# Shaping a helical minibinder against a bacterial plasmid stabilization protein

A site that mixes nonpolar side chains with charges of both signs asks a binder to cover hydrophobic surface without stranding polar groups away from water. The target here, a bacterial plasmid stabilization system protein, poses this problem: its strands expose isoleucine, methionine and phenylalanine, with arginine, lysine and glutamate close by. All structures and binding outcomes described here come from computation, and none from experiment.

Target sequence: MKLNFMYEIRFSGAKAKKDFKNLLKKCNSNVKRRLEDRLKKSPYLSANYSDQLSKIEKKQAYFCYPLSGSNRILYIVIEEAKTVMIFFSGNDDAEQRFLKFHGKKKVNL

Starting binder, 74 residues: MIEERRKRELEHLLFIASFSADEIKEDNPKKAKEVLKEIKELKKEVKKGGYADLEPYIKRLEEMLQFLFDLVDS

A model of the two together, with the target as the first chain:
């Protein structure tokens, strides 16, 4: 896998960035290191889901990295850009509301 | 076939760029509008070309995403 250098971590928006930083404040350094290693080196090893993010795409892949207290980080891997885009950080209740709100977003070709 | 895979990649990048542009509207409405306009133009060009040779369009979308990411990180 000669394209598998380290992935760059980016955010879908300012809220996603803020929520991620706030969630990390609750994590010890070992948790932060393991998370960073996963996202930068082996992002495909997290659990993946394919049908809740976009009804239009039907098979929009995203990944979930679980944290303590039912918290999780949701991200998309953009392989062509060698980028992990974090689009959600929060607990399972917040995730449910987020996916209901954003899962109907359209992509027109 | 490889063509279908590249079409899926194009559709994936269109979704991501549209999603990110919408996410920044409240903070950067002018920049979001610029990106959404560029996406609209790109869609027209792809359709006009009959979905042939998708690589230039994929590259343009990746550049738009980089712009959006840099804007968020600024």
């Amino acid at each position: 896998m000669k394209l598998n250098f380290m992935y760059e971590i980016r955010f879908s928006g300012a809220k996603a960035k803020k929520d991620f930083k706030n969630l990390l404040k609750k994590c010890n350094s070992n948790v932060k290191r393991r998370l960073e290693d996963r996202l930068k080196k082996s992002p495909y090893l997290s659990a993946n889901y394919s049908d809740q993010l976009s009804k239009i795409e039907k098979k929009q892949a995203y990944f979930c990295y679980p944290l303590s207290g039912s918290n999780r980080i949701l991200y998309i891997v953009i392989e062509e850009a060698k980028t992990v885009m974090i689009f959600f950080s929060g607990n399972d209740d917040a995730e449910q509301r987020f996916l209901k709100f954003h899962g109907k977003k359209k992509v027109n070709l | 076939m490889i063509e279908e895979r590249r079409k899926r990649e194009l559709e994936h990048l269109l979704f991501i760029a549209s999603f990110s542009a919408d996410e920044i509207k409240e903070d950067n409405p002018k920049k979001a509008k610029e990106v959404l306009k560029e996406i609209k133009e790109l869609k027209k060009e792809v359709k006009k070309g009959g979905y042939a040779d998708l690589e230039p369009y994929i590259k343009r979308l990746e550049e738009m995403l980089q712009f959006l990411f840099d804007l968020v990180d600024s």

In the starting model, binder helix 1 lays Phe15, Ile16 and Phe19 against the target. Helix 2 reaches the target's C-terminal tail, while helix 3 contributes Phe69 and the acidic pair Asp70 and Asp73. Each trial modifies the best design so far, called the reference, and is compared with it. Changes always refer to binder residues.

## 1. Phe19Met/Asp22Glu

Phe19Met/Asp22Glu is predicted to be severely damaging. In the reference, binder Phe19 rests against target Ser12, Phe87, His102 and Lys105, and binder Asp22 also touches that lysine. The variant cannot be placed reliably. Flexible methionine may be a poor substitute for a flat ring, although the two changes cannot be separated.

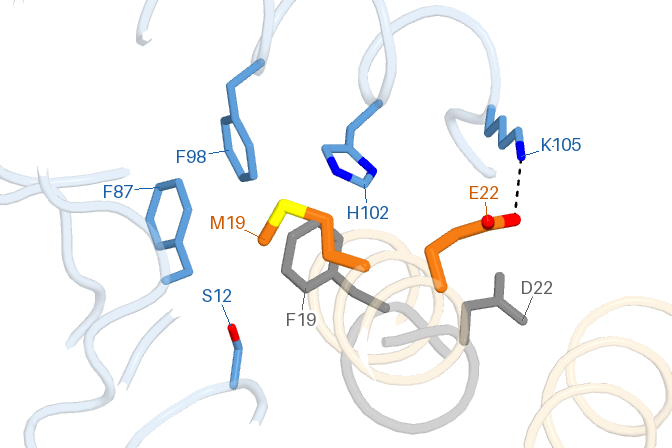
Phe19Met/Asp22Glu is shown with old side chains in gray, new ones in orange, and target Ser12, Phe87, Phe98, His102 and Lys105 in blue. The close-ups each come from a single predicted structure, whose polar contacts are dashed; some don't hold up in repeat predictions, and the text doesn't count them.

## 2. Arg6Tyr/Phe69His

Arg6Tyr/Phe69His is expected to hurt greatly. Binder Arg6 has no persistent partner, whereas Phe69 contacts target Arg10, Phe11, Ile78, Thr83 and Met85, with a backbone hydrogen bond to the arginine. No dependable complex emerges for the variant. Polar histidine on this largely nonpolar patch is the likelier cause, though it is not tested alone.

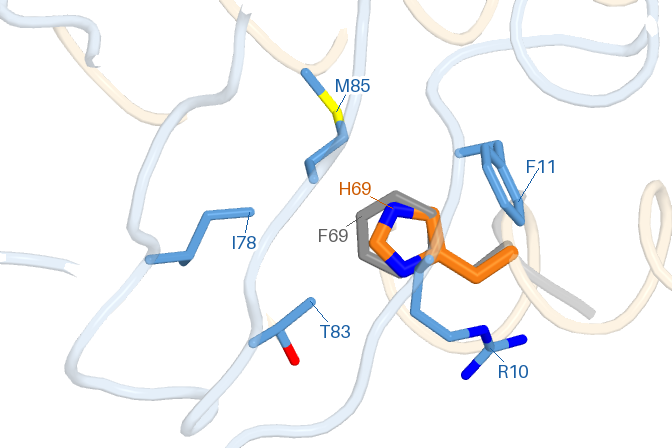
Phe69His is overlaid on the reference pose beside target Arg10, Phe11, Ile78, Thr83 and Met85.

## 3. Glu62Leu

With Glu62Leu, the modelled interaction gets much stronger. The original glutamate on helix 3 only grazes target Glu80, while leucine settles against it. Elsewhere, binder Ile16 gains contact with target Ile76, and binder Lys47 and Tyr51 with target Leu109. Leucine plausibly removes repulsion between acids while covering the aliphatic part of the target glutamate. This variant becomes the reference.

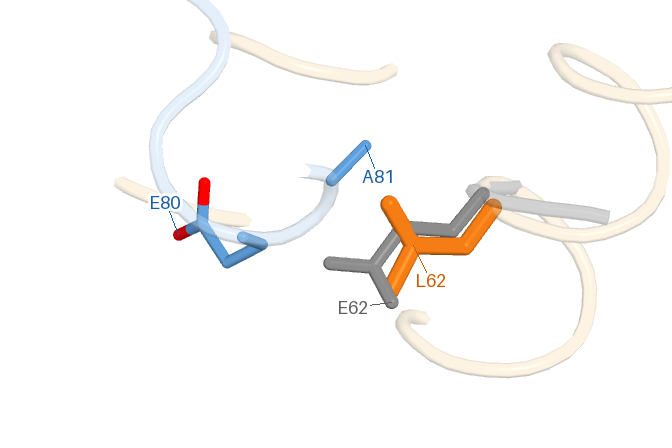
Glu62Leu appears beside target Glu80 and Ala81.

## 4. Tyr51Leu/Val72Leu

Tyr51Leu/Val72Leu is predicted to be highly damaging. Binder Tyr51, in a loop, touches target Leu109, and binder Val72, on helix 3, lies against target Gly13. The variant has no well-defined placement. Glycine allows a close approach that a longer side chain could obstruct, but losing the tyrosine might matter equally.

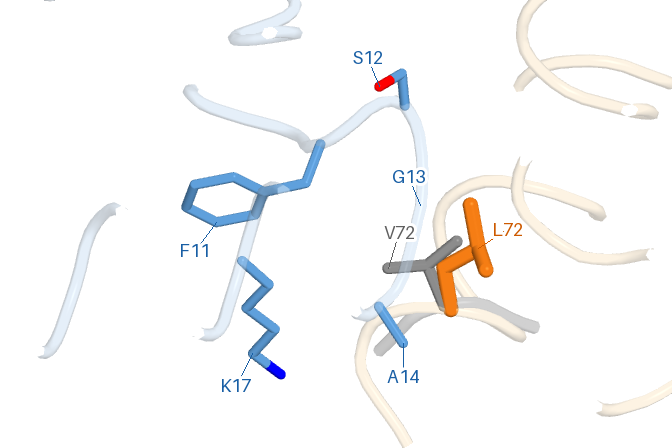
Val72Leu is superimposed on the reference pose near target Ser12, Gly13, Ala14 and Lys17.

## 5. His12Thr

His12Thr makes the modelled interaction much weaker. This helix 1 histidine only brushes target Gln60, Ile76 and Val77, yet its replacement leaves the binding arrangement uncertain. Such light contacts do not explain so large an effect.

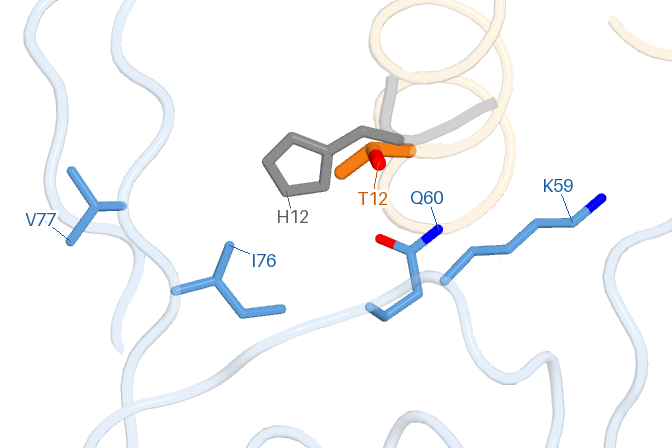
His12Thr is laid onto the reference pose beside target Lys59, Gln60, Ile76 and Val77.

## 6. Ser20Asp

Ser20Asp is expected to hurt substantially. On helix 1, binder Ser20 hydrogen-bonds to the backbone of target Ser12, and the aspartate variant yields no reliable complex. Ionized aspartate cannot donate a hydrogen bond as a hydroxyl can, and its charge may be costly to bury here.

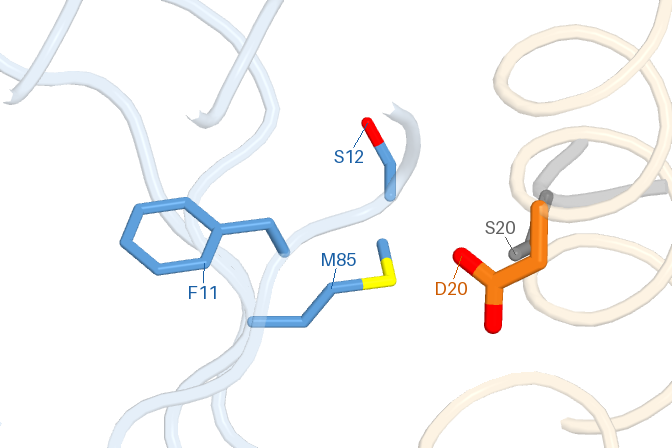
Ser20Asp is overlaid on the reference pose with target Phe11, Ser12 and Met85.

## 7. Asp70Leu

The modelled interaction weakens sharply with Asp70Leu. Binder Asp70 forms a salt bridge from helix 3 to target Arg10, and with leucine the binder's position becomes uncertain. A hydrocarbon offers arginine neither a countercharge nor a hydrogen-bond acceptor, which probably accounts for the loss.

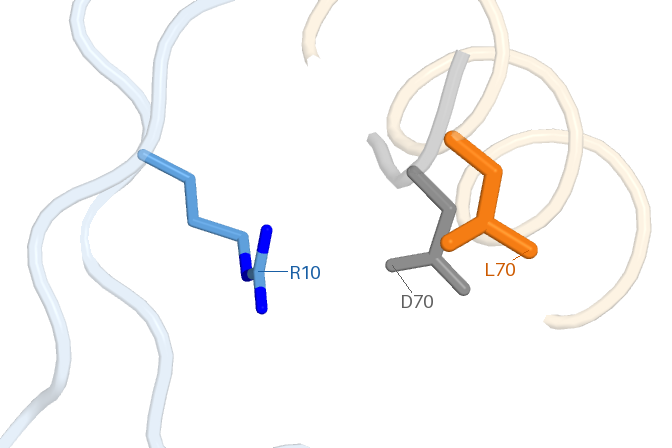
Asp70Leu is shown with target Arg10.

## 8. Glu9Tyr

Glu9Tyr is predicted to be strongly damaging. The helix 1 glutamate lies against target Glu80 despite their like charges. Tyrosine keeps that contact and hydrogen-bonds to both its side chain and its backbone. Binder Arg6 gains a salt bridge to the same target residue, but binder Glu55 brings another negative charge near it. Meanwhile, binder Phe19 loses target Met85, and binder Lys43 loses its hydrogen bond to the backbone of target Asn108. These costs may outweigh the local gains.

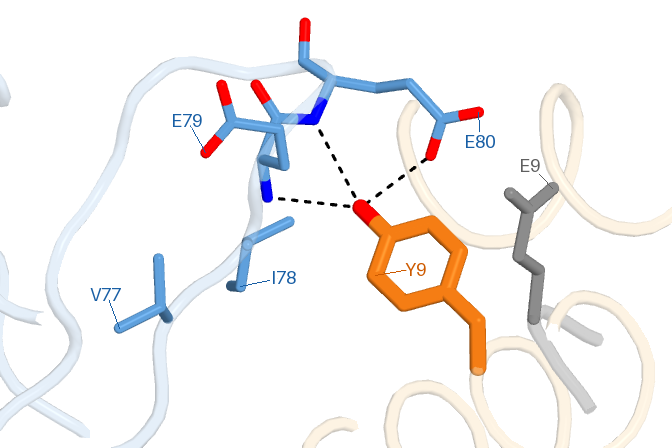
Glu9Tyr appears alongside target Val77, Ile78, Glu79 and Glu80.

## 9. Ile24Lys/Asp70Thr

Ile24Lys/Asp70Thr is expected to hurt considerably. On helix 1, Ile24 skims target Ser12 and Gly13, whereas lysine hydrogen-bonds to the serine's backbone and rests on the glycine. Binder Thr70, however, gives up the salt bridge to target Arg10. Binder Asp22 also loses its salt bridge and packing with target Lys105, and binder Lys43 its hydrogen bond to target Asn108. Either change could be responsible.

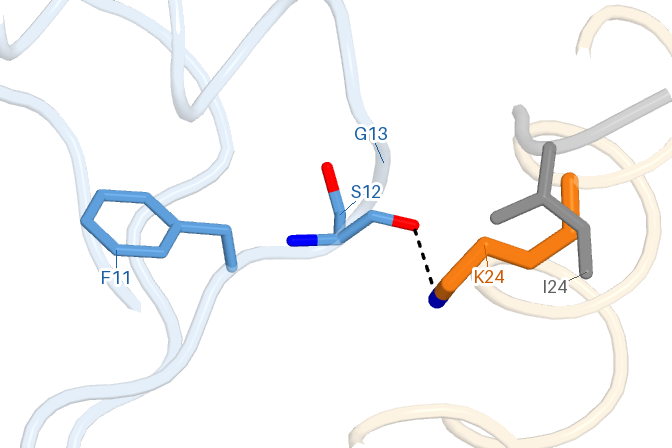
Ile24Lys is drawn with target Phe11, Ser12 and Gly13.

## 10. Lys43Leu/Lys47Gln

With Lys43Leu/Lys47Gln, the modelled interaction gets far weaker. Both helix 2 lysines engage the target's tail: the first hydrogen-bonds to the backbone of Asn108, and the second leans on Leu109. The variant lacks a convincing placement. Leucine's inability to donate a side-chain hydrogen bond may contribute, but neither change is isolated.

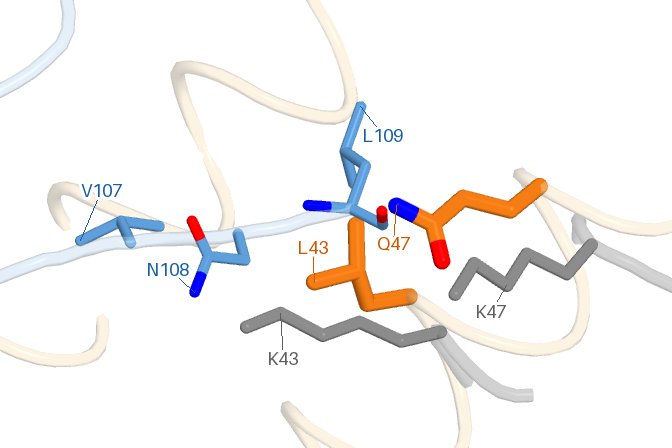
Lys43Leu/Lys47Gln is superimposed on the reference pose near target Val107, Asn108 and Leu109.

## 11. Phe19Gln

Phe19Gln is predicted to be very damaging. The reference ring sits among target Ser12, Met85, Phe87 and His102, and glutamine leaves no trustworthy arrangement. This single change suggests that the patch needs a large nonpolar, perhaps aromatic, partner, consistent with the methionine variant in trial 1.

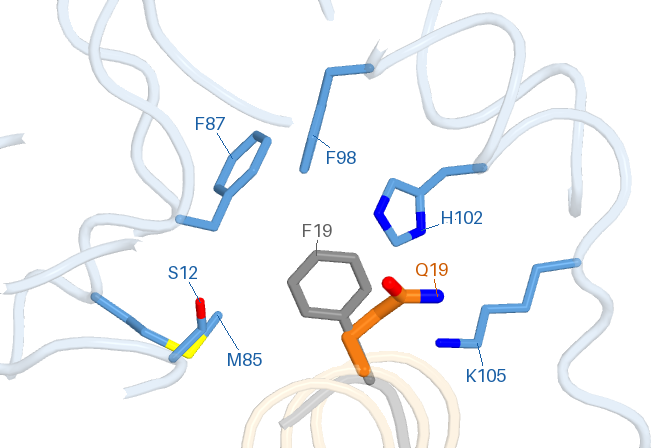
Phe19Gln is laid onto the reference pose among target Ser12, Met85, Phe87 and His102.

## 12. Glu9Asn

Glu9Asn weakens the modelled interaction greatly. Asparagine replaces the like-charge contact with a hydrogen bond to target Glu80 and touches target Ile78, but the binder shifts. Its Glu11 and His12 gain hydrogen bonds to the target backbone at Leu109 and Ala61, respectively. Binder Ile16 loses target Ile78, and binder Phe19 loses target Ser12 and Met85. As with tyrosine, new polar contacts seem not to repay disturbed packing.

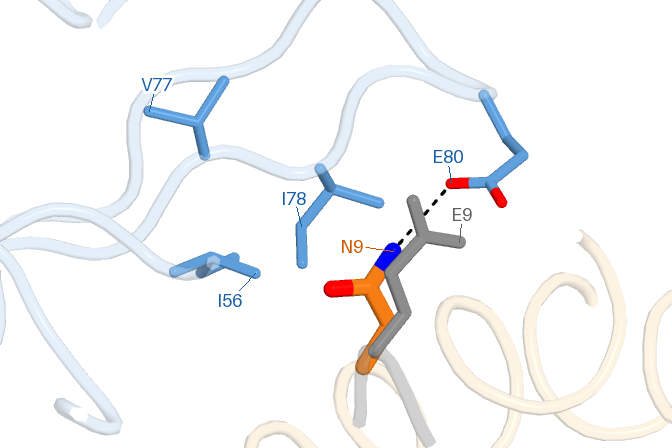
Glu9Asn is shown near target Ile56, Val77, Ile78 and Glu80, with the old binder laid onto the new pose.

## 13. Phe15Trp

Phe15Trp is predicted to be tolerated, with essentially no net effect. The larger ring retains target Gln60 and Val107 and exchanges Leu53 for Ile76. Binder His12 gains a hydrogen bond to target Gln60, while binder Lys47 and Tyr51 release target Leu109. Gains and losses apparently balance, and the reference keeps phenylalanine.

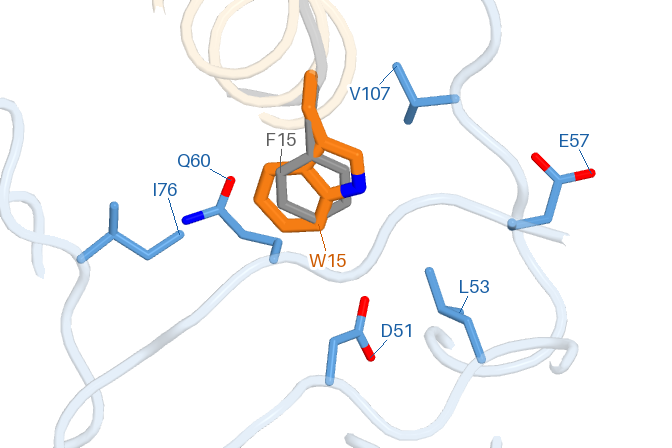
Phe15Trp appears among target Leu53, Gln60, Ile76 and Val107.

## 14. Ile24Lys

Ile24Lys alone is expected to hurt severely. Isoleucine's glancing contacts with target Ser12 and Gly13 give way to an uncertain placement. Lysine therefore harms the prediction even with binder Asp70 intact. The contacts offer little explanation, though isoleucine might support the binder's own fold.

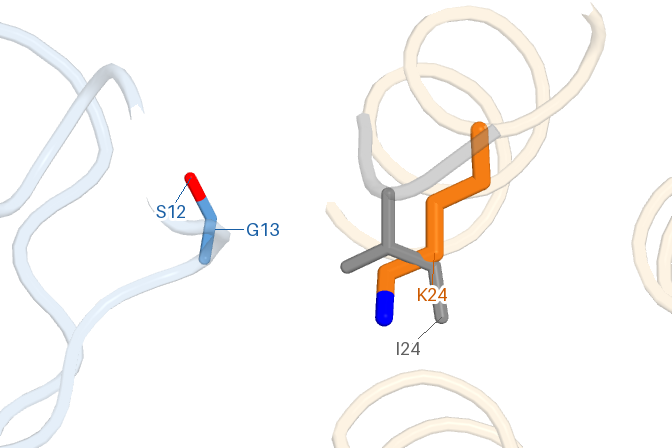
Ile24Lys is shown beside target Ser12 and Gly13.

## 15. His12Gln/Ile58Lys

His12Gln/Ile58Lys is predicted to be advantageous. Glutamine retains only a faint contact with target Gln60. On helix 3, Ile58 has no steady partner, but lysine reaches target Glu80. Binder Glu9, Asp22 and Lys47 lose their packing against target Glu80, Lys105 and Leu109, respectively. A positive charge near the target acid may help, although no salt bridge is seen and neither change can take sole credit. Both enter the reference.

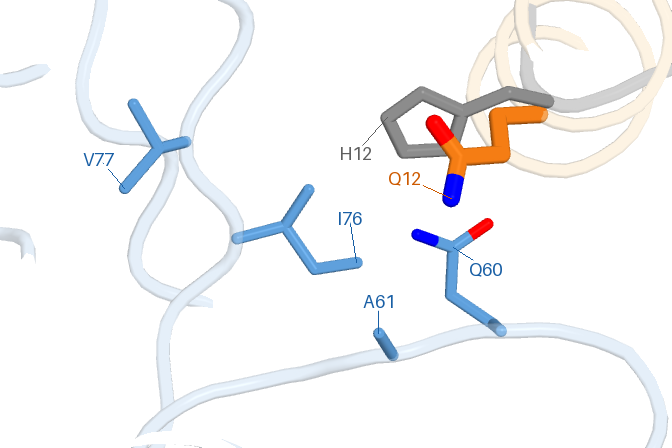
His12Gln is drawn with target Gln60, Ala61, Ile76 and Val77.

## 16. Leu62Asn

The modelled interaction gets weaker with Leu62Asn. Leucine lies against target Glu80, whereas asparagine only skirts target Ile78, Glu80 and Ala81. Renewed contact between binder Tyr51 and target Leu109 does not compensate. Since a neutral amide also falls short of leucine, the gain in trial 3 probably involves nonpolar packing or helix stability beyond any relief of repulsion.

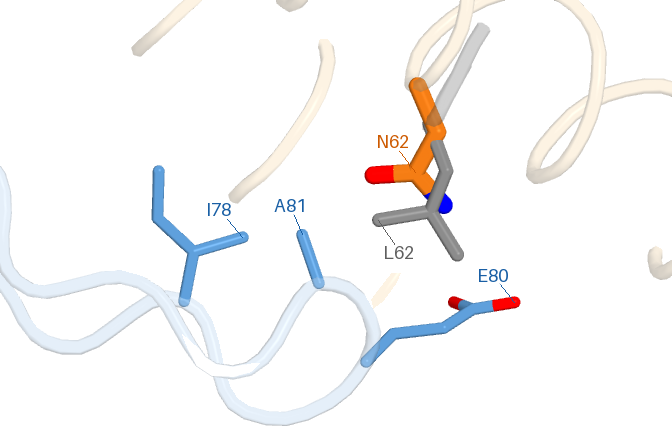
Leu62Asn appears near target Ile78, Glu80 and Ala81.

## 17. Ile16His/Glu23Gln

Ile16His/Glu23Gln is expected to hurt. Histidine keeps isoleucine's contacts with target Ile76 and Ile78 but loses Met85. Further along helix 1, Gln23 stays on target Ser12 and adds a hydrogen bond to target His102, while binder Asp27 bonds to the backbone of target Ala14. A polar ring on the hydrophobic strands may cost more than these bonds return, though the paired changes leave this unproven.

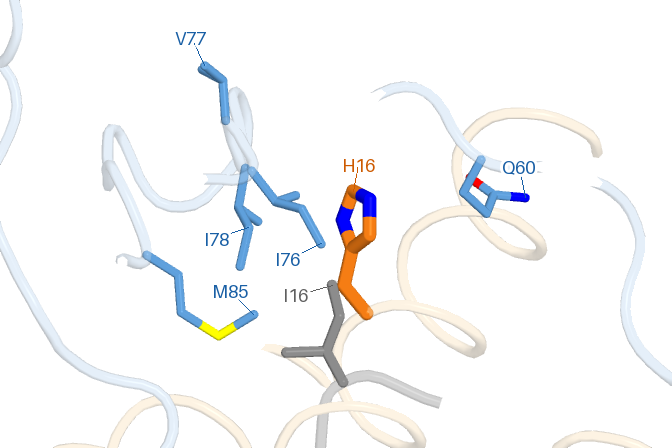
Ile16His is shown with target Gln60, Ile76, Val77, Ile78 and Met85.

## 18. Ile16Val

Ile16Val is expected to help. Valine, one carbon smaller, preserves contact with target Ile76, Ile78 and Met85. Binder Gln12 now hydrogen-bonds to the backbone of target Val77, and binder Phe15 and Leu62 reach target Ile76 and Ala81, respectively, although binder Phe69 loses target Ile78. The smaller, still nonpolar side chain may let helix 1 sit closer. The change is carried forward.

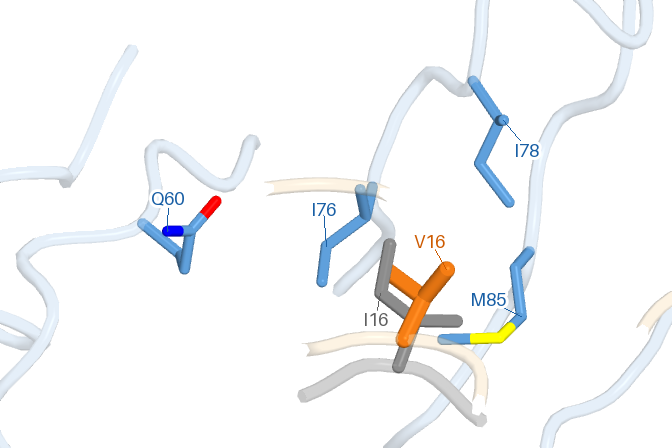
Ile16Val is drawn beside target Gln60, Ile76, Ile78 and Met85.

## The resulting design and what the target favors

The best design carries His12Gln/Ile16Val/Ile58Lys/Glu62Leu. Its interface is modelled with confidence, and its predicted interaction is much stronger than that of the starting binder.

Final sequence: MIEERRKRELEQLLFVASFSADEIKEDNPKKAKEVLKEIKELKKEVKKGGYADLEPYKKRLLEMLQFLFDLVDS

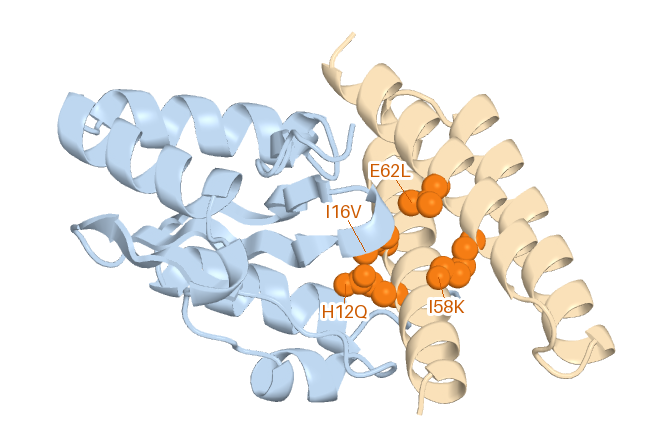
The final complex shows the target in pale blue and the binder in pale orange, with side chains that differ from the start as orange spheres.

The predictions favor a closely fitted nonpolar center. On the binder, this means valine at position 16 against target Ile76, Ile78 and Met85, phenylalanine or tryptophan at 15, and phenylalanine at 19 and probably 69. Leucine suits binder position 62 better than glutamate or asparagine, even though it faces target Glu80.

Around that center, the models favor keeping specific polar partners. Binder Asp70 and Asp73 pair with target Arg10, and the latter also with target Lys17. Binder Gln12, Ser20 and Lys43 hydrogen-bond to the target backbone at Val77, Ser12 and Leu109, respectively.

The predictions argue against polar replacements in the binder's hydrophobic center, threonine at 12, aspartate at 20, lysine at 24 and loss of the acid at 70. They also favor retaining binder Glu9 over tyrosine or asparagine despite its like-charged neighbor, since added hydrogen bonds appear to be a poor trade when packing elsewhere is lost.